Mutating an antibody Fv against a bacterial metallo-endopeptidase domain protein

The target is a lysine-specific metallo-endopeptidase domain-containing protein from Pseudomonadota, possibly one domain of it: MRWARQRAIWIAKNIPSADVYFRNITAGSRSLTALLADSNIWVNFHATLNDFGVTPGAAGFATECAIGPSAFRIGRWTVLATLIHELAHCNGAPGGASTAAEDALPHCGLGTLTEFRTGVDDPHSPYTPGLSG

The starting antibody Fv is: VH: DVQLQESGPSLVKPSQTLSLTCSVTGDLSKVYGASWIRKFPGNRLEYMGYVTYDGDTFYNPSLKSRISITRDTSKNQYYLDLNSVTTEDTATYYCANLLAEYWGQGTLVTVSA VL: DIVLTQSPATLSVTPGNSVSLSCRASQSVGKMLHWYQQKSHESPRLLIKYISRRDSGIPSRFRGRGRGTRFRLSINSVETEDFGMYFCQQGFGEPQTFGGGTKLEIK

Modelled complex:
Amino acid sequence: MRWARQRAIWIAKNIPSADVYFRNITAGSRSLTALLADSNIWVNFHATLNDFGVTPGAAGFATECAIGPSAFRIGRWTVLATLIHELAHCNGAPGGASTAAEDALPHCGLGTLTEFRTGVDDPHSPYTPGLSG
Amino acid sequence: DVQLQESGPSLVKPSQTLSLTCSVTGDLSKVYGASWIRKFPGNRLEYMGYVTYDGDTFYNPSLKSRISITRDTSKNQYYLDLNSVTTEDTATYYCANLLAEYWGQGTLVTVSA
Amino acid sequence: DIVLTQSPATLSVTPGNSVSLSCRASQSVGKMLHWYQQKSHESPRLLIKYISRRDSGIPSRFRGRGRGTRFRLSINSVETEDFGMYFCQQGFGEPQTFGGGTKLEIK
Repeated sequence: MRWARQRAIWIAKNIPSADVYFRNITAGSRSLTALLADSNIWVNFHATLNDFGVTPGAAGFATECAIGPSAFRIGRWTVLATLIHELAHCNGAPGGASTAAEDALPHCGLGTLTEFRTGVDDPHSPYTPGLSG
Repeated sequence: DVQLQESGPSLVKPSQTLSLTCSVTGDLSKVYGASWIRKFPGNRLEYMGYVTYDGDTFYNPSLKSRISITRDTSKNQYYLDLNSVTTEDTATYYCANLLAEYWGQGTLVTVSA
Repeated sequence: DIVLTQSPATLSVTPGNSVSLSCRASQSVGKMLHWYQQKSHESPRLLIKYISRRDSGIPSRFRGRGRGTRFRLSINSVETEDFGMYFCQQGFGEPQTFGGGTKLEIK
């Protein structure tokens, strides 16, 4: 979790498409930089969660989300991808049939959660120079 | 369903300012911020810049001190100003949403004495 | 600027045959590689976003693939409506850039 948050901060600083995407999810959305700096947003571990992550109970914006053990079992890049996906929901990305939270991942230089669901955490390193570590 | 439409003059003299308007109608939720792209004779596309919904801008360094992109969210309009134009600025100008998923029809602007 | 090099510049094909168009980036663009179609007197139309994901309403005969700096757009069984210009575009680097285009024309 600490590593994933640290890499997300690096992404926000060094990959301009990330903040542009996050600021433009919907009216009132904030940058990824601002979300990561907001101490009122809680990212929790949810030991019994059956999916990679969840952002419960929000119509629009939320202040809490969680990441499950299945993301951690696959690897740290899956945890990072899940963190960014759930932060997009906290930032107003709709759930359901919308791809808005999923689309945040390529704007951050990452693969999609669909790619990670095959059980391969970082099959070829991230596509973006400087992100790997 | 969303529609973007460019409007403005089709002829501008060298050294003048080219000013265009992008009007957004239909599903306004599809357009948060706008981009301007131009197509030169010979099919070369150039990304000019964008303005976000909250007013931040990016300008292509090739245009830097000549370009201004602004918006009026109450009118659902986005604006392009290009100063000190030359004949090399003759192009078809497009507006698009920030991610370039939806494009206007384009407007041909000729810069000629 | 990230340079996108498209080849070939022109591709002549008989309807019913398949083609593949190339786009090469001067540096990695992650998954931020998109394909546009532009027919005469029309605006560009988004075909493929994020390397391989077809935009809404795009026929399944259009397929994108690639990674790193090498990308391809495939058109299975070209139809007469497919003739026109094709551009790749990268949205990772600033400024965003377009390739020089490939013209798909009837043989």

The site has two sides. The heavy chain mainly faces the target's helical V20, Y21, R23 and N24 and the loop residues T26 and A27. The light chain covers the target's D103, P106, H107 and E115, reaching also to I15, P16 and the loop around Y127. Numbering is sequential along each chain.

All structures and effects on binding here are computed from a model's assessment of the interface, and none is measured. Each mutant is made from, and compared with, the current lead, meaning the best design so far.

What does heavy-chain Y32K do? This CDR-H1 tyrosine rests against the target's N24, T26 and A27.

Result: The mutation is predicted to be severely damaging, and the antibody cannot be placed reliably. In this background, a flexible, charged lysine may be unable to replace the ring's packing.

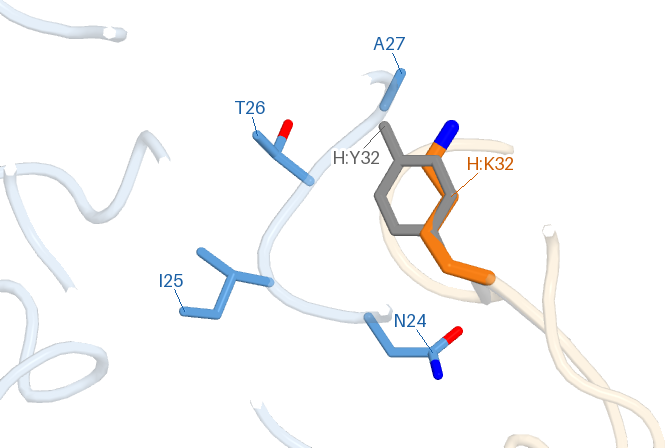
Heavy-chain Y32K near target N24, T26 and A27, with the old side chain gray, the new one orange and target residues blue. Only one of the repeated predictions is pictured each time, with dashes for its possible hydrogen bonds; only those that persist from model to model count as bonds in the text.

How does light-chain Y50W fare? The tyrosine, in CDR-L2, lies against target D103, P106 and H107 and hydrogen-bonds to H107.

Result: The predicted effect is strongly negative, with no dependable binding orientation. Tryptophan is aromatic too, but it is larger and lacks the hydroxyl, so it probably cannot reproduce tyrosine's fit.

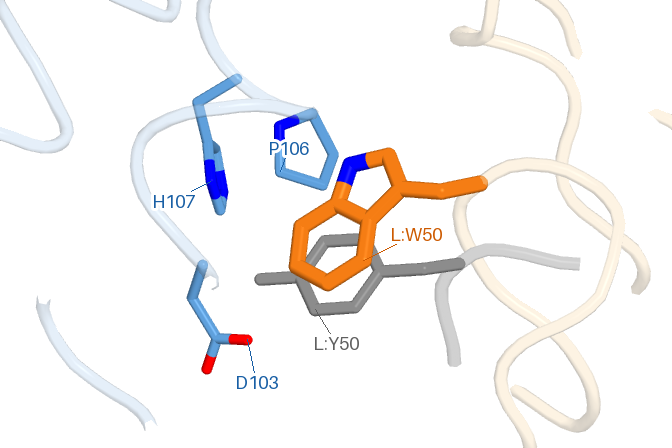
Light-chain Y50W beside target D103, P106 and H107.

What about heavy-chain Y53F? This CDR-H2 residue has a hydrogen bond to target N24 that involves backbone.

Result: The change is predicted to be neutral. F53 makes no consistent target contact, and light-chain S28 and F92 lose their packing on target P129 and T128, respectively. These contacts and the hydroxyl appear dispensable here.

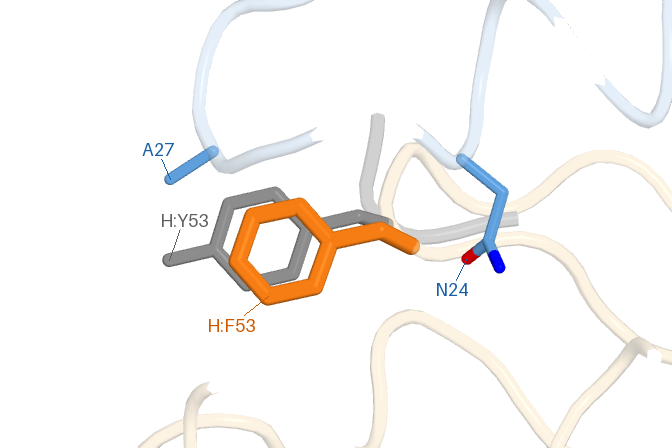
Heavy-chain Y53F with target N24 and A27.

What comes of heavy-chain L98F? The CDR-H3 leucine sits against target V20 and N24.

Result: It is predicted to be advantageous, and this mutant becomes the current lead. F98 touches the same residues, while light-chain F92 leaves target T128. The broader, flatter ring plausibly covers this face of the helix more fully.

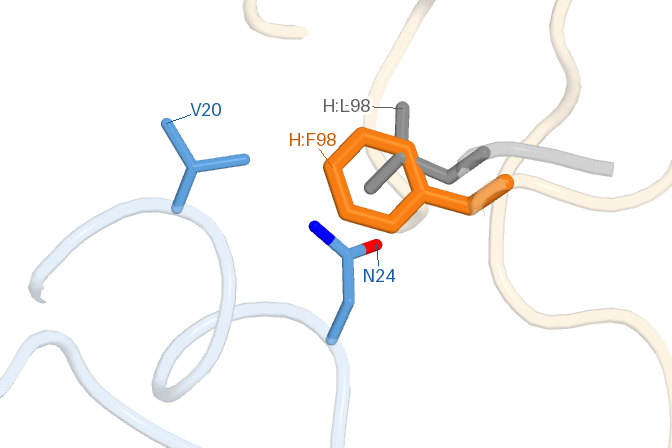
Heavy-chain L98F against target V20 and N24.

What happens with heavy-chain Y32N+L99I and light-chain S52Y together? In the current lead, Y32 hydrogen-bonds to target T26 and packs against T26 and A27. L99 touches target Y21, and S52 has no regular partner.

Result: The combination is expected to hurt. Heavy-chain N32 forms a backbone-mediated hydrogen bond with target N24, I99 has no lasting contact, and light-chain Y52 reaches target E115. The lost packing may outweigh these additions, though no single mutation can be blamed.

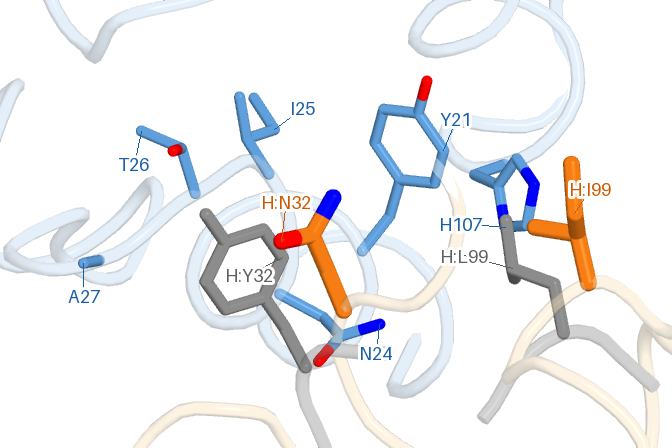
Heavy-chain Y32N and L99I near target Y21, N24, T26, A27 and H107.

How does heavy-chain D54N+D56K+L99F compare? Both CDR-H2 aspartates form salt bridges with target R23, D56 also packs against it, and L99 meets target Y21.

Result: This set is predicted to be deleterious. N54 only grazes R23, and K56 puts a positive charge next to it. F99 contacts target Y21 and H107, but the antibody shifts, loosening heavy-chain Y32 from target T26 and A27 and heavy-chain Y50 from V20. Trading charge attraction for repulsion is a likely contributor.

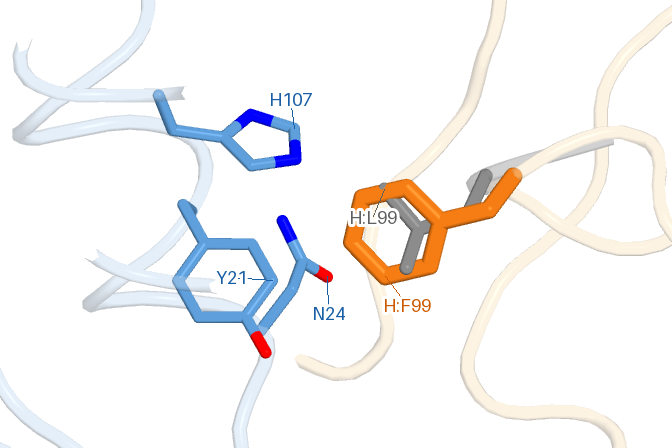
Heavy-chain L99F with target Y21, N24 and H107.

What follows from heavy-chain Y53V with light-chain M32Y+E94Y? Y53 has its backbone-mediated bond to target N24 and leans on A27. M32 packs against target P106 and H107, and E94 just brushes P16.

Result: The predicted effect is sharply negative, and the model finds no convincing arrangement. A rigid tyrosine might crowd the space that flexible methionine occupies beside H107, but the three mutations cannot be separated.

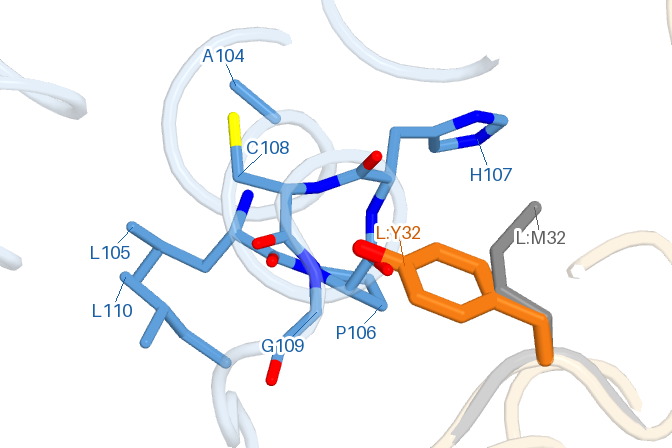
Light-chain M32Y, laid onto the current lead's pose, near target P106, H107 and L110.

And heavy-chain Y32Q with light-chain M32Y+Y50K? Heavy-chain Y32 holds target T26 and A27. Both light-chain residues touch target P106 and H107, with Y50 also contacting D103 and hydrogen-bonding to H107.

Result: This mutant is expected to hurt badly, and its position on the target is unresolved. Lysine could in principle pair with D103, but losing aromatic packing on both sides of the site probably matters more.

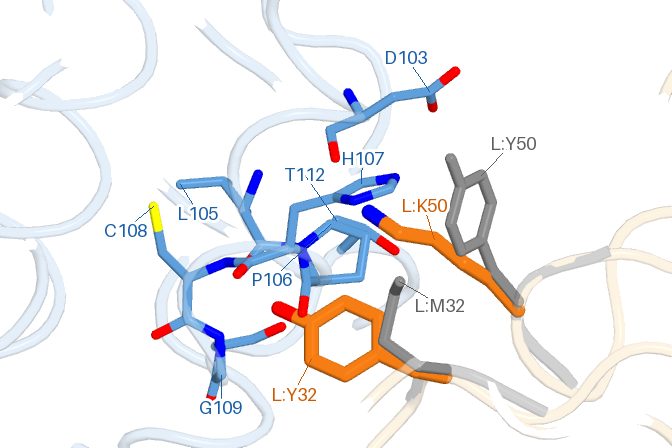
Light-chain M32Y and Y50K, laid onto the current lead's pose, by target D103, P106 and H107.

What does heavy-chain Y32K do alongside light-chain F92Y+G93N? Y32 contacts target T26 and A27. In CDR-L3, F92 rests on target I15, while G93 has no stable contact.

Result: The trio is predicted to be beneficial, and all three mutations enter the current lead. Light-chain Y92 packs against target I15 and P16 and forms a backbone-to-backbone hydrogen bond with S17, while N93 skims P16. Heavy-chain K32 makes a backbone-mediated bond to target N24.

The antibody also shifts. Heavy-chain D54 exchanges its salt bridge to target R23 for packing on A27 and a hydrogen bond to the G28 backbone, and D56 stops packing on R23. Light-chain M32 gives up target P106 and gains S17. Since Y32K alone was predicted to be very harmful in the starting design, its effect seems to depend on context, perhaps the CDR-L3 changes or heavy-chain F98.

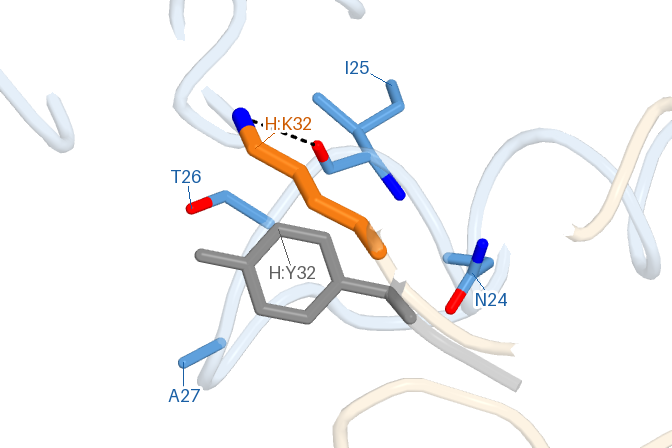
Heavy-chain Y32K beside target N24, T26 and A27.

What is the effect of heavy-chain D54S? The aspartate now lies against target A27 and hydrogen-bonds to the backbone of G28.

Result: It is predicted to be damaging. S54 makes only glancing contact with target R23 and N24, and the antibody moves. Heavy-chain L99 loses target Y21, light-chain K31 loses Y127, and light-chain M32 loses S17. Serine may be too short to hold the loop as the carboxylate does.

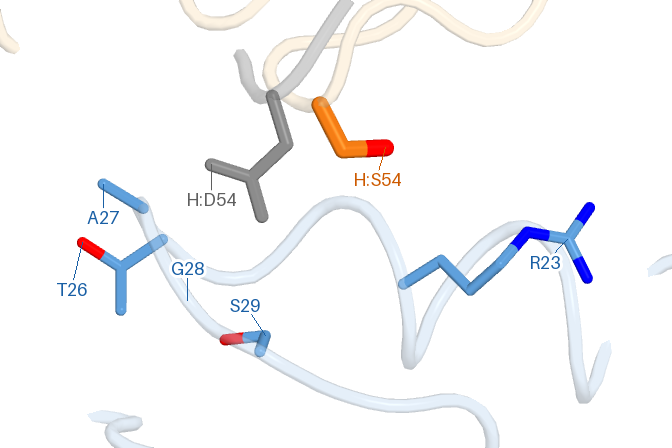
Heavy-chain D54S near target R23, A27, G28 and S29.

How about heavy-chain D54T, replacing that same aspartate at target A27 and G28?

Result: A large negative effect is predicted. T54 scarcely reaches target R23, N24 and S29. Light-chain Y50 gains packing on target D103, but heavy-chain L99 parts from Y21, and light-chain M32 and Y92 part from S17 and P16, respectively. Neither small hydroxyl side chain keeps the G28 bond, suggesting that aspartate's reach and hydrogen-bond acceptors matter.

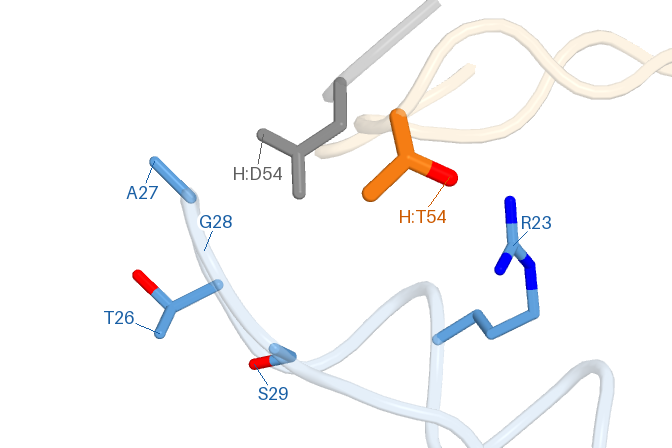
Heavy-chain D54T near target R23, A27, G28 and S29.

What comes of heavy-chain G33A with light-chain S28E+Y50L? G33 lightly touches target N24, and S28 meets P129. Y50 packs against target P106 and H107, hydrogen-bonding to the latter.

Result: The set is predicted to be highly deleterious, leaving no trustworthy model of the complex. Leucine offers neither a ring nor a hydrogen-bonding side chain to H107, which could explain it, although the other mutations may contribute.

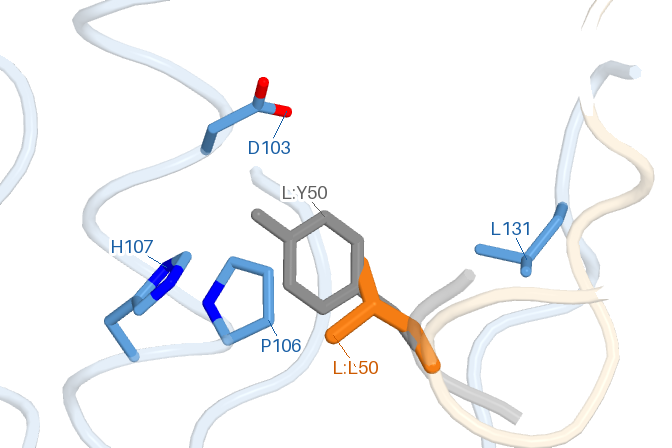
Light-chain Y50L with target D103, P106 and H107.

What does light-chain G30S change? This CDR-L1 glycine only skirts target Y127 and T128.

Result: It is predicted to be tolerated, with no clear gain, so the current lead keeps glycine. S30 hydrogen-bonds to target T128, while heavy-chain Y50 loses V20. The new bond may merely offset that loss, or replace one to water.

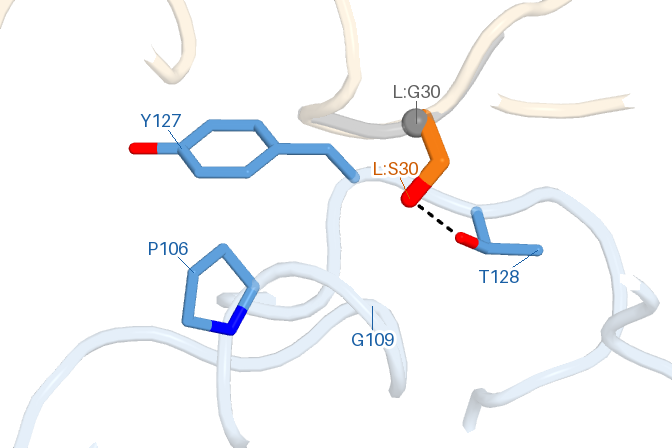
Light-chain G30S beside target Y127 and T128.

How does heavy-chain F98W fare with light-chain G30F+Y50R? F98 covers target V20 and N24, G30 sits just within reach of Y127 and T128, and Y50 holds P106 and H107.

Result: Together they are expected to hurt greatly, and no reliable placement emerges. Two positions grow bulkier while light-chain Y50 loses its ring, so crowding and lost packing are both plausible causes.

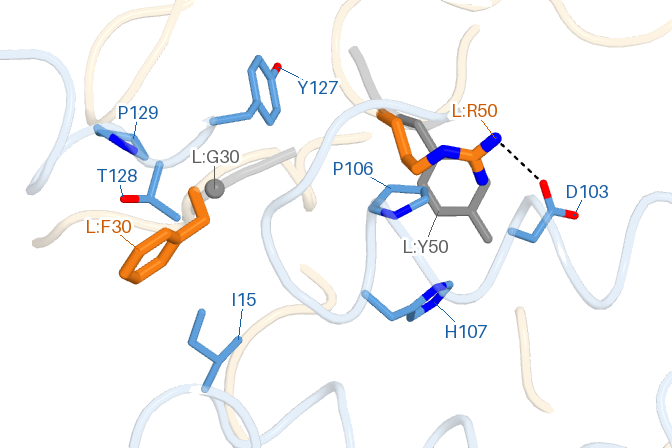
Light-chain Y50R and G30F among target D103, P106, H107, Y127 and T128.

What happens with light-chain Y50S? The tyrosine packs against target P106 and H107 and has its hydrogen bond to H107.

Result: This is predicted to be very damaging, and the binding mode becomes uncertain. Serine retains a hydroxyl but lacks the ring that carries it outward. Taken with Y50W, this suggests the site needs tyrosine's particular shape and reach.

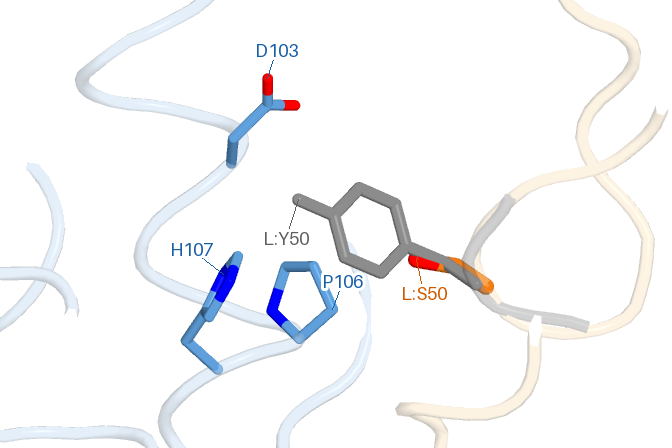
Light-chain Y50S, laid onto the current lead's pose, by target D103, P106 and H107.

What about heavy-chain T52N? This CDR-H2 threonine packs against target N24.

Result: The predicted effect is positive, and N52 joins the current lead. It hydrogen-bonds to N24, while heavy-chain K32 and Y53 give up their backbone-mediated bonds to that residue and heavy-chain Y50 leaves V20. Heavy-chain K32 gains packing on target T26, light-chain K31 on L110, and light-chain Y50 on D103. An amide can both donate and accept hydrogen bonds, which probably suits the target's asparagine.

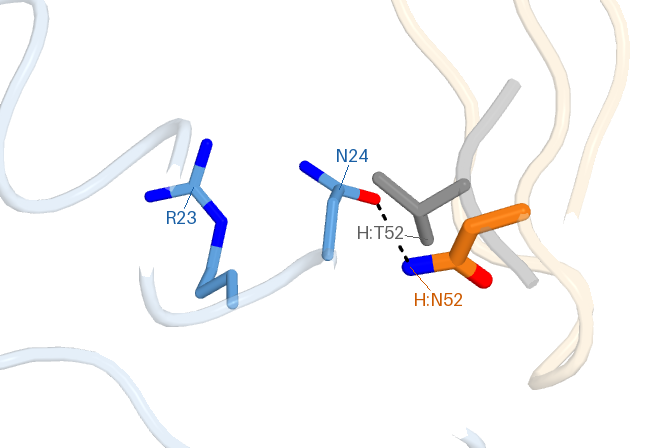
Heavy-chain T52N with target R23 and N24.

How does light-chain S28T compare? The CDR-L1 serine touches target P129.

Result: A neutral effect is predicted, and the current lead stands. T28 has no persistent contact, heavy-chain K32 loses target T26, and light-chain R67 loses its packing and hydrogen bond with H124. The contacts do not explain why these losses cost so little.

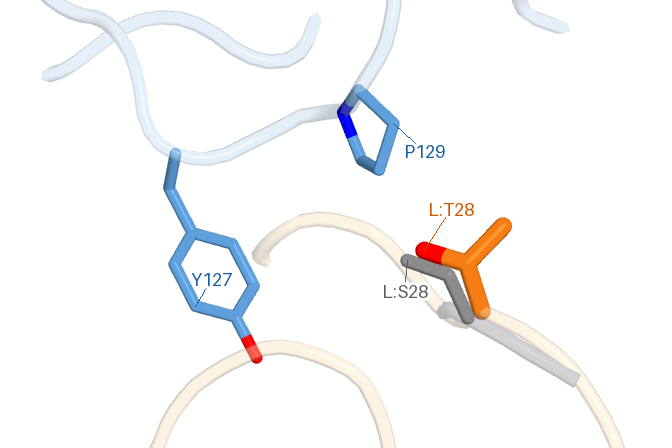
Light-chain S28T near target Y127 and P129.

The best design overall carries heavy-chain Y32K+T52N+L98F and light-chain F92Y+G93N. It is predicted to bind far better than the starting antibody, though its modelled interface is only moderately certain.

Its sequence is: VH: DVQLQESGPSLVKPSQTLSLTCSVTGDLSKVKGASWIRKFPGNRLEYMGYVNYDGDTFYNPSLKSRISITRDTSKNQYYLDLNSVTTEDTATYYCANFLAEYWGQGTLVTVSA VL: DIVLTQSPATLSVTPGNSVSLSCRASQSVGKMLHWYQQKSHESPRLLIKYISRRDSGIPSRFRGRGRGTRFRLSINSVETEDFGMYFCQQGYNEPQTFGGGTKLEIK

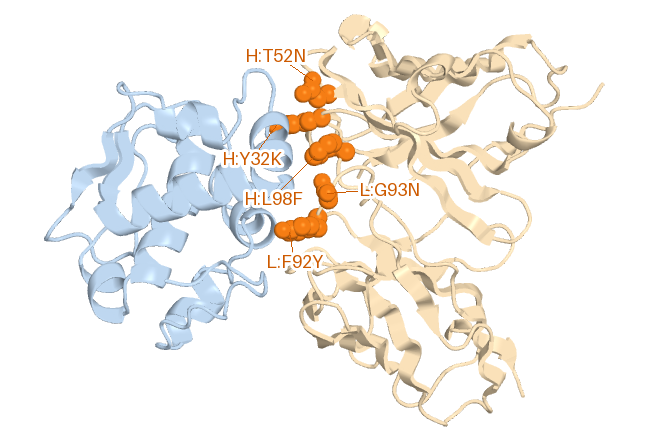
The whole final complex, with the target pale blue, the antibody pale orange and side chains that differ from the start shown as orange spheres.

What does this target want from a binder? The predictions favor tyrosine at light-chain 50, packed against target D103, P106 and H107 and hydrogen-bonded to H107. Around it, flexible light-chain M32 touches target S17 and H107, while light-chain K31 and R53 supply positive charges for E115 and D103. The two basic residues were never mutated, so their importance is inferred from contacts alone.

On the other side, the predictions favor phenylalanine at heavy-chain 98 and asparagine at heavy-chain 52, meeting target N24 with a ring and an amide, plus aspartate at heavy-chain 54 for the G28 backbone. Light-chain Y92 and N93, by target P16 and S17, are favored as a package with heavy-chain K32.

The predictions argue against replacing light-chain Y50, putting serine or threonine at heavy-chain 54, or introducing heavy-chain Y32K alone into the starting design. Positive charge beside target R23 and tyrosine at light-chain 32 also look unfavorable, though both appeared only in combinations. Conservative changes at heavy-chain 53 and light-chain 28 and 30 are expected to make little difference.